How can a small protein grip a surface where an exposed strand edge and hydrophobic side chains lie among positively charged arginines and lysines? That is the problem posed by this site on the fibrillarin-like rRNA/tRNA 2'-O-methyltransferase, and our candidate is a 73-residue minibinder. All structures and binding changes described here are computed predictions, not experimental observations.

Target sequence: MVEVVSVREHDRWRGVYVVELEDGSLRIATKNLVPGQRVYGERIFRYNGEEYREWNAYRSKLAAALLKGLIELPVKEGDRILYLGIASGTTASHMSDIIGPRGRIYGVEFAPRVMRDLLTVVRDRRNIFPILGDARFPEKYRHLVEGVDGLYADVAQPEQAAIVVRNARFFLRDGGYMLMAIKARSIDVTTEPSEVYKREIKTLMDGGLEIKDVVHLDPFDRDHAMIYAVMRR

Starting binder: RRRILVAGLIPAKALGIGDDDDDDDDDDDEDREEHRDLFEHVIEIAREDGLDLTIEPNVADDDLLEVVLREPD

This is the structural model for those sequences.
């Protein structure tokens, strides 16, 4: 295994670290909020008494978006985040590292079997608050979630933007950020987005979300893009 | 003060608990078993970690139960 030469905080992405290896390669990582814990079998780097978890862009669409040139990382220390479709917590665990112990992630997941897997992660990672629920009906968990600085969505639904807008109405503050993973065609740079993709963006804008960036995730994920928007009320 | 560690909105029928006999016959046996498995796992976590467990009807949907783990006061 190639050894660690240095670890430094990224110049533009606070809470994200650049790990230099002996072969000159660079990896991104987050500082482990729960030292000793792996979430998805990721590599652990140890440097100067600190433990960092490799942020794998083939497993995390947010990592992919950063490496593909997302205009900025809106996730910040202390943030409160509503995460729709948190699944088993891969991306959420890195956001958990970034926001730190004073931040909170409210993670909505519909599937009981997936939630069971997530509970393994959250037993020791106490800034993630799982909610077994249906993201289509935020009124049913409205009292369990507070106002949030950010909303992250990766829900495999054709009406995902509408689900995002409904949740944002309840929880996302004015000026709060939204990140949404969307299925998009990745054929070439001159190809127009699919009609579904265009409809989703229109729905976000009609719901008060100003689009700041759209990043295609190829080669990490050939079929998806990340949409970054900000709530304007 | 108390933190919410797990909040499950679980169909009451999936647990054999307390909704009235209303039209819930559409429940999938596999879905019911998965919810029961999760609930039993949540109870085990509460016991092992010394957490308070509460079960209350959901305020927006009488067919759902809120199963919530909190740290003790």
């Amino acid at each position: 295994m190639v050894e660690v030469v240095s670890v430094r905080e990224h110049d533009r992405w606070r809470g994200v670290y650049v790990v230099e290896l002996e072969d000159g390669s660079l990896r991104i990582a987050t500082k482990n909020l729960v030292p000793g814990q792996r979430v998805y079998g990721e590599r652990i780097f140890r440097y100067n008494g600190e433990e960092y978890r490799e942020w794998n862009a083939y497993r995390s669409k947010l990592a992919a978006a950063l490496l593909k040139g997302l205009i900025e990382l809106p996730v910040k220390e202390g943030d409160r985040i509503l995460y729709l479709g948190i699944a088993s917590g891969t991306t959420a665990s890195h956001m958990s590292d970034i926001i730190g112990p004073r931040g909170r992630i409210y993670g909505v997941e519909f599937a009981p079997r997936v939630m069971r897997d997530l509970l393994t992660v959250v037993r020791d990672r106490r800034n993630i608050f799982p909610i077994l629920g249906d993201a289509r009906f935020p009124e049913k968990y409205r009292h369990l979630v507070e106002g949030v600085d950010g909303l992250y969505a990766d829900v495999a639904q054709p009406e995902q933007a509408a689900i995002v807008v409904r949740n944002a109405r309840f929880f996302l503050r004015d000026g709060g950020y939204m990140l949404m993973a969307i299925k998009a065609r990745s054929i070439d740079v001159t190809t127009e987005p699919s009609e579904v993709y265009k409809r989703e963006i229109k729905t976000l804008m009609d719901g008060g979300l100003e689009i700041k960036d759209v990043v295609h995730l190829d080669p990490f994920d050939r079929d998806h893009a990340m949409i970054y928007a900000v709530m304007r009320r | 003060r108390r933190r919410i560690l797990v909040a499950g909105l679980i169909p009451a029928k999936a647990l054999g608990i307390g909704d009235d006999d209303d039209d819930d016959d559409d429940d999938d046996d596999e879905d019911r078993e998965e919810h029961r498995d999760l609930f039993e796992h949540v109870i085990e976590i509460a016991r092992e970690d010394g957490l308070d467990l509460t079960i209350e009807p959901n305020v927006a949907d009488d067919d759902l139960l809120e199963v919530v783990l909190r740290e003790p006061d």

In the starting model, the binder's first strand forms backbone hydrogen bonds with target Pro130 and Leu132. Its first helix lies along the target helix spanning Pro112 to Arg123, while a later loop and strand reach target Lys140 and His143. Each round modifies the current lead, the best design so far, and is judged against it.

Q: Round 1 makes the replacement Leu9→Phe in the binder's first strand. What does an aromatic ring do here?

A: It is expected to reduce affinity. Leu9 rests against target Lys140 and Tyr141, and its backbone bonds to Leu132. Phenylalanine keeps all this and also reaches target Ile131 and Leu144, so the contacts do not explain the loss. Touching more of the target is no guarantee of improvement, and Leu9 stays.

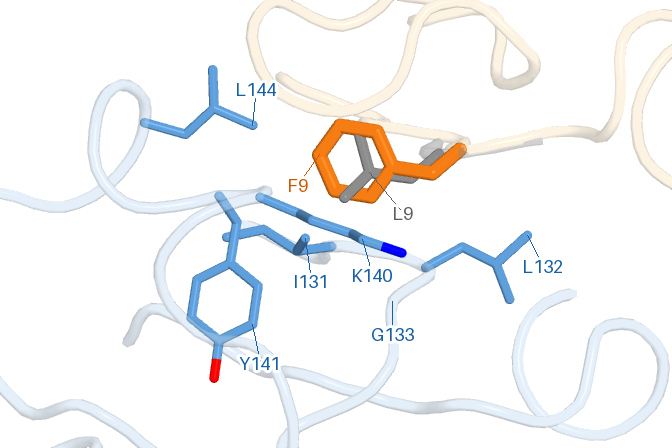
Leu9→Phe near target Ile131, Leu132, Lys140, Tyr141 and Leu144, with the old side chain gray, the new one orange and the target's residues blue. These views use one predicted model apiece and draw its polar contacts as dashes; some don't hold up in repeat predictions, and the text doesn't count them.

Q: Round 2 pairs Arg3→Lys, in a loop, with Asp49→Ala, in the first helix. How does the pair fare?

A: The calculation disfavors it, and neither is kept. Arg3 sits near the like charge of target Arg126; lysine instead neighbors target Arg104 and touches Phe129. Alanine gives up Asp49's salt bridge to target Arg123. That loss is a plausible cause, although this round cannot separate the replacements.

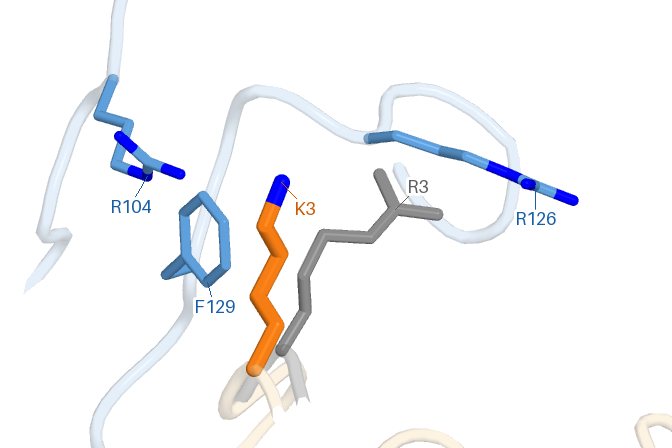
Arg3→Lys with target Arg104, Arg126 and Phe129.

Q: What happens in round 3, with Asp49→Ile alone?

A: The predicted effect is negative. The salt bridge gives way to glancing contact with target Arg123 and Arg126. A hydrocarbon cannot pair with arginine's charge, so this result and the previous one suggest that the carboxylate matters. Asp49 remains.

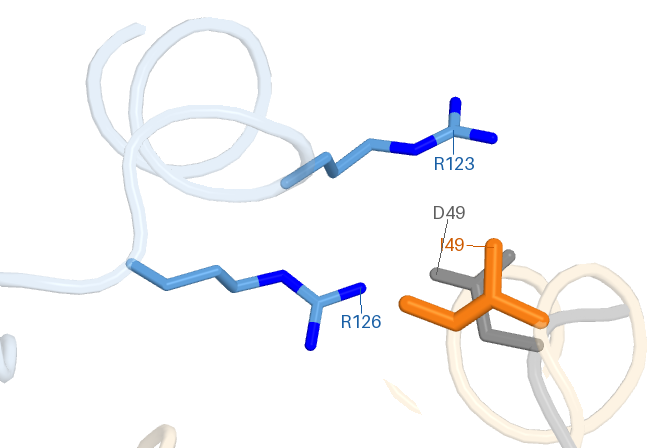
Asp49→Ile beside target Arg123 and Arg126.

Q: Round 4 combines His41→Trp in the helix with Asn58→Tyr in a loop. What follows from these larger side chains?

A: They are expected to reduce affinity sharply and are discarded. His41 hydrogen-bonds to target Arg116, and Asn58 to the backbone of target Lys140. In the variant the binder shifts, with tryptophan against target Pro112, tyrosine bonded to target His143, and binder Arg3 reaching the backbone of target Val122 and Arg123. Among the contacts lost is Leu9's backbone bond to target Leu132. Perhaps the original pose cannot accommodate one or both rings.

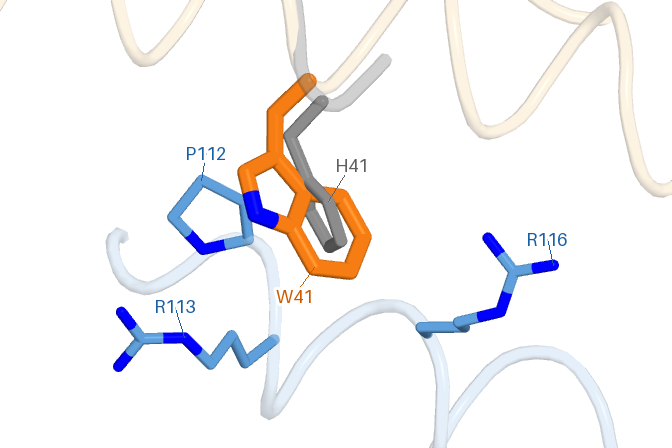
His41→Trp near target Pro112, Arg113 and Arg116, with the old binder laid onto the new pose.

Q: Round 5 puts a charge into the first strand with Ile10→Arg. How does the model respond?

A: The replacement is disfavored, so Ile10 stays. Isoleucine only grazes target Leu132, and arginine finds no lasting partner. Along the strand, binder Leu5 gains contact with target Leu144, but Val6 leaves target Pro130, and backbone bonds from Ala7 to target Pro130 and from Leu9 to target Leu132 disappear. A residue with little contact of its own may thus support the strand pairing.

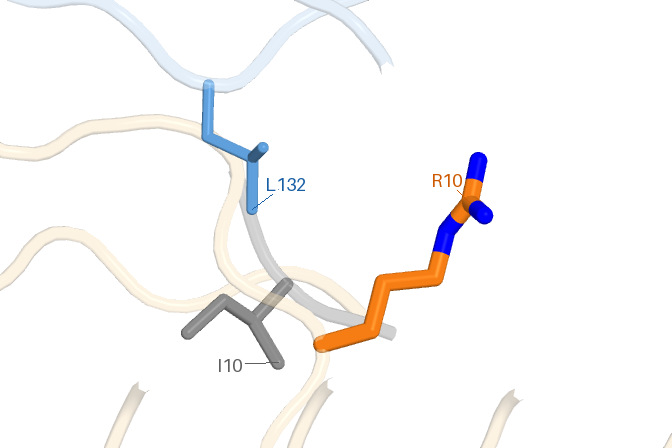
Ile10→Arg with target Leu132.

Q: Round 6 shortens a helix side chain through Glu48→Asp. Does length matter?

A: Predicted affinity is about the same, and Glu48 is retained. Glutamate forms a salt bridge with target Arg123, which aspartate scarcely reaches. This bridge appears dispensable, possibly because binder Asp49 engages the same arginine.

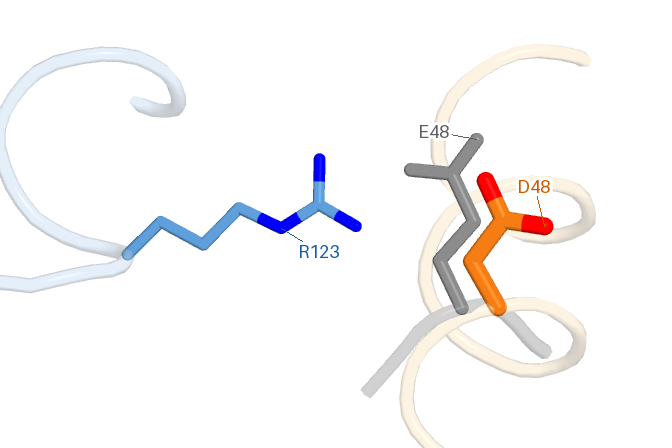
Glu48→Asp beside target Arg123.

Q: What comes of reversing a loop charge in round 7, with Arg3→Glu?

A: The calculation shows no clear preference. The close approach of Arg3 to target Arg126 is gone, but glutamate makes no stable contact in its place. Any repulsion there seems to cost little, and the current lead stands.

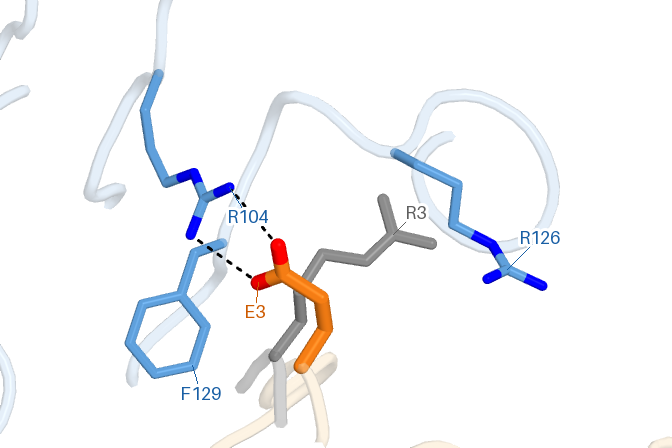
Arg3→Glu with target Arg104, Arg126 and Phe129.

Q: Round 8 alters the helix with Glu34→Gln and His41→Arg. What is their joint effect?

A: It is predicted to be roughly neutral, and neither is adopted. Glutamine stays against target Pro112 but loses the salt bridge to Arg113. The new arginine still touches target Arg116, without histidine's hydrogen bond, and brings positive charge near both that residue and target Arg123. The contacts do not explain why this is tolerated.

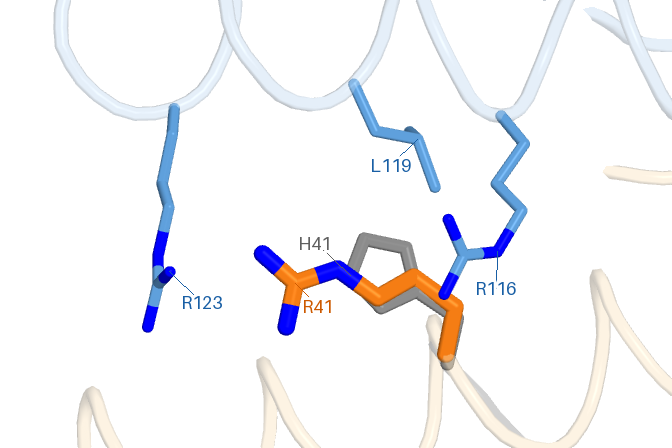
His41→Arg near target Arg116, Leu119 and Arg123.

Q: Round 9 makes the replacement Ile45→Asp in the helix. How does an acid compare with a hydrophobic group?

A: The acid is expected to reduce affinity. Ile45 nestles against target Leu119 and Arg123. Aspartate trades that packing for a salt bridge to Arg123, while binder Glu48 loses its own. The likely lesson is that moving a salt bridge does not repay lost nonpolar contact, and Ile45 is kept.

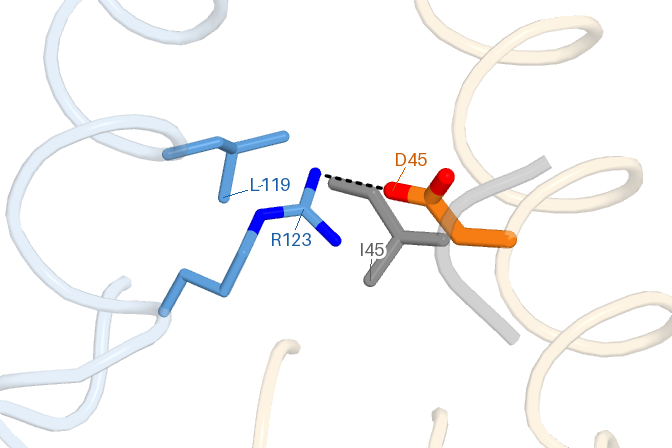
Ile45→Asp with target Leu119 and Arg123.

Q: And the opposite kind of exchange, Asp61→Leu in a loop, in round 10?

A: The predicted effect is strongly negative. Leucine still touches target Lys140 but cannot reproduce aspartate's salt bridge, and binder Ala60 loses contact with that lysine too. The charge pair probably anchors this loop, and Asp61 remains.

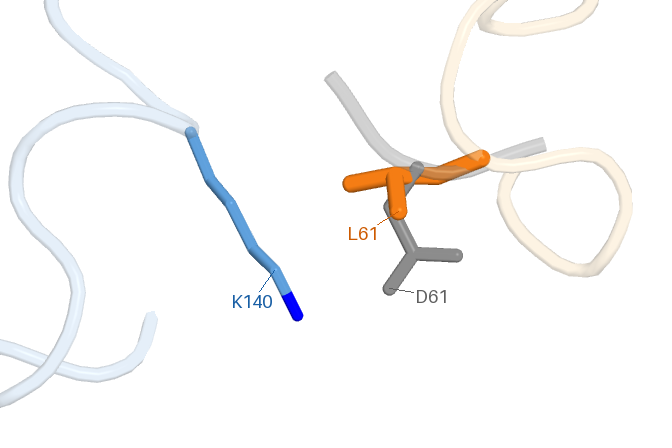
Asp61→Leu beside target Lys140.

Q: Round 11 joins Leu38→Tyr in the helix to Ala60→Gly in the loop. Where does that leave the design?

A: Expected affinity hardly moves, and the current lead is unchanged. Leu38 sits among target Pro112, Met115, Arg116 and Leu132; tyrosine keeps Met115 and Leu132 and exchanges the others for Leu119. Glycine drops alanine's contact with target Lys140. The hydrophobic patch seems able to accept a ring, though opposing effects could be cancelling.

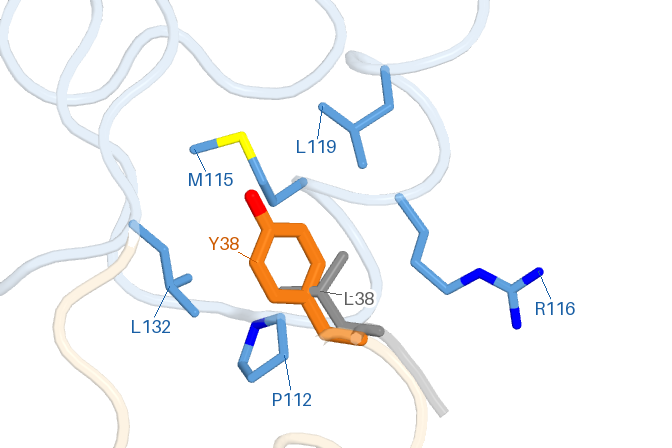
Leu38→Tyr among target Pro112, Met115, Arg116, Leu119 and Leu132.

Q: Round 12 moves a side-chain branch with Ile4→Leu, just before the first strand. What difference does it make?

A: Essentially none is predicted, so isoleucine stays. Ile4 brushes target Phe129 and Leu144, whereas leucine settles against Phe129. Meanwhile binder Val6 loses contact with target Pro130, which may offset any gain.

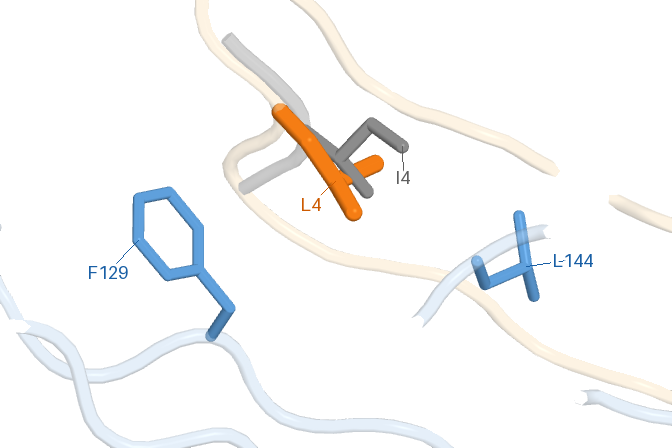
Ile4→Leu with target Phe129 and Leu144.

Q: How does round 13 turn out, with Glu48→Trp in the helix and Glu66→Gln in the third strand?

A: The pair is disfavored by the calculation and set aside. Tryptophan forfeits the salt bridge to target Arg123 and hardly meets it, while glutamine preserves the hydrogen bond and packing with target His143. Round 6 loses the same bridge without penalty, so tryptophan's bulk or the removal of negative charge at either position is a likelier cause.

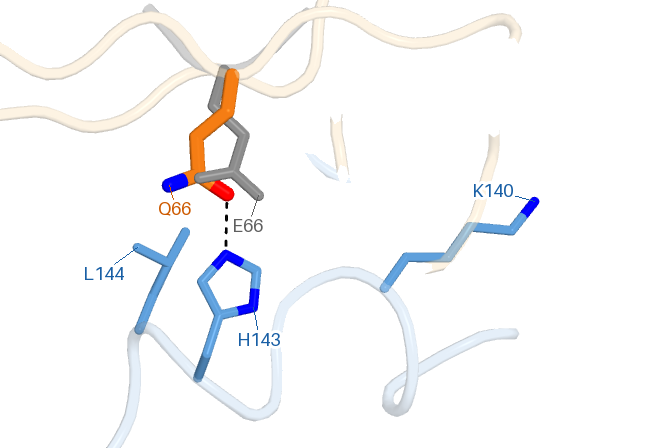
Glu66→Gln near target Lys140, His143 and Leu144.

Q: Round 14 brings Ile4→Pro in the loop together with Glu34→Asp in the helix. What is the result?

A: The pair is expected to enhance affinity, and both enter the current lead. Proline, like isoleucine, only skims target Phe129 and Leu144. Aspartate keeps the contact with target Pro112 and the salt bridge to Arg113, and now also lies against that arginine. A closer fit there or a stiffer loop could be responsible, but neither replacement is tested alone.

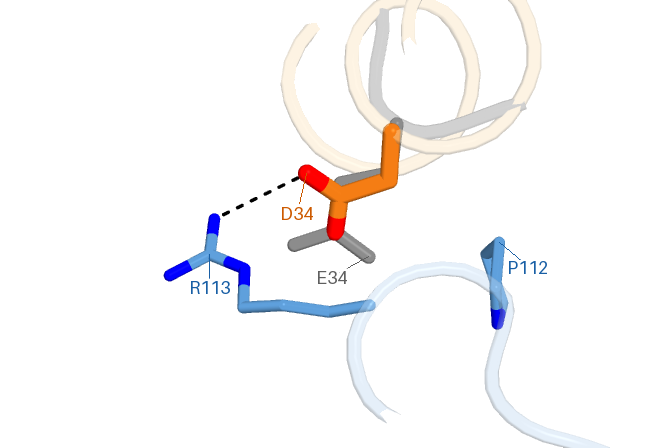
Glu34→Asp beside target Pro112 and Arg113.

Q: Round 15 introduces Pro4→Val in the loop and Leu38→Lys in the helix. How do they compare with the current lead?

A: They are strongly disfavored and are not carried forward. The model cannot place this variant reliably, so its contacts are unknown. Pro4 meets the target only lightly, whereas Leu38 covers a patch that includes target Met115 and Leu132. Burying a charge there, near target Arg116, is a reasonable suspect, although valine may contribute.

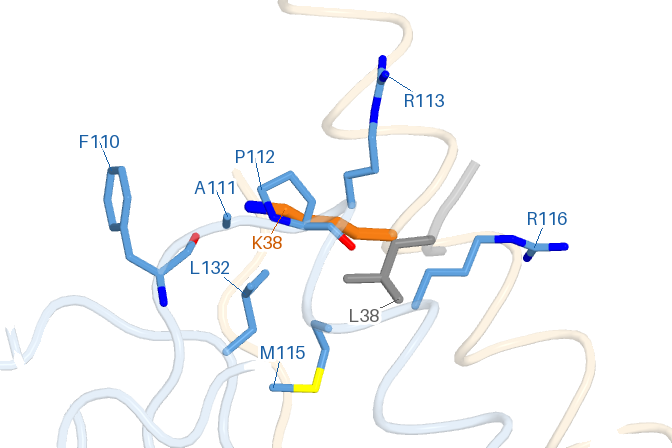
Leu38→Lys near target Pro112, Met115, Arg116 and Leu132, with the variant laid onto the earlier design's pose.

Q: Round 16 adds a side chain to the first strand with Gly8→Leu. What does it do?

A: The predicted effect is positive, and Leu8 joins the current lead. Glycine makes only faint contact with target Leu132; leucine packs against it, and binder Ala7 gains contact with target Leu144. Leucine probably fills unused hydrophobic space while preserving the backbone pairing, and it generally suits a strand better than glycine does.

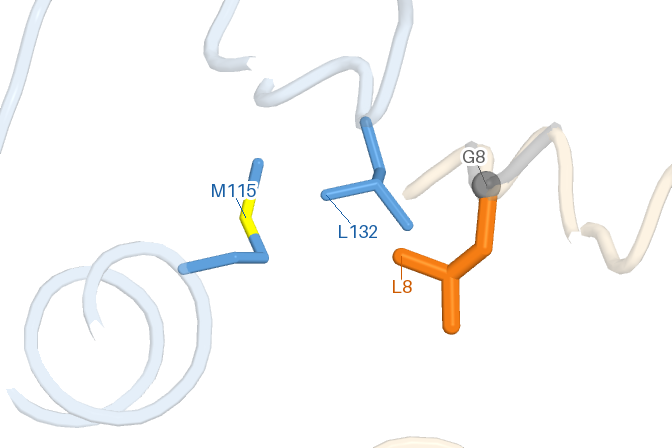
Gly8→Leu with target Met115 and Leu132.

The best design overall carries Ile4→Pro, Gly8→Leu and Glu34→Asp. The calculation strongly favors it over the start and models its interface with confidence.

Final binder: RRRPLVALLIPAKALGIGDDDDDDDDDDDEDREDHRDLFEHVIEIAREDGLDLTIEPNVADDDLLEVVLREPD

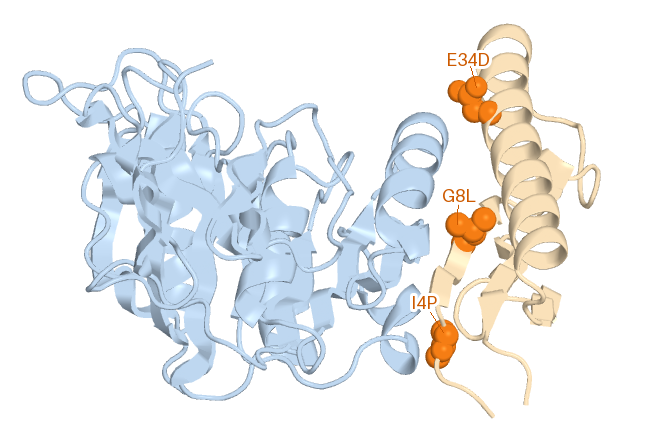
The whole final complex, with the target pale blue, the binder pale orange and the side chains that differ from the start as orange spheres.

What, then, does this target want from a binder? The predictions favor a strand whose backbone, at binder positions 7 and 9, pairs with target Pro130 and Leu132, with leucine at 8 and 9 and isoleucine at 10. Beside it they favor hydrophobic helix residues at 38 and 45, covering target Met115, Leu119 and Leu132.

Around this core they favor well-placed acids, above all Asp61 for target Lys140 and also Asp49 for target Arg123. Asp34, facing target Arg113, is favored in combination with Pro4, while the charge at position 3 and the salt bridge from position 48 seem to matter less.

The predictions argue against making positions 49 or 61 nonpolar, and against phenylalanine at 9, arginine at 10 or aspartate at 45. With less certainty, because the evidence comes from paired replacements, they also discourage lysine at 38, large aromatics at 41 and 58, and tryptophan at 48 together with glutamine at 66.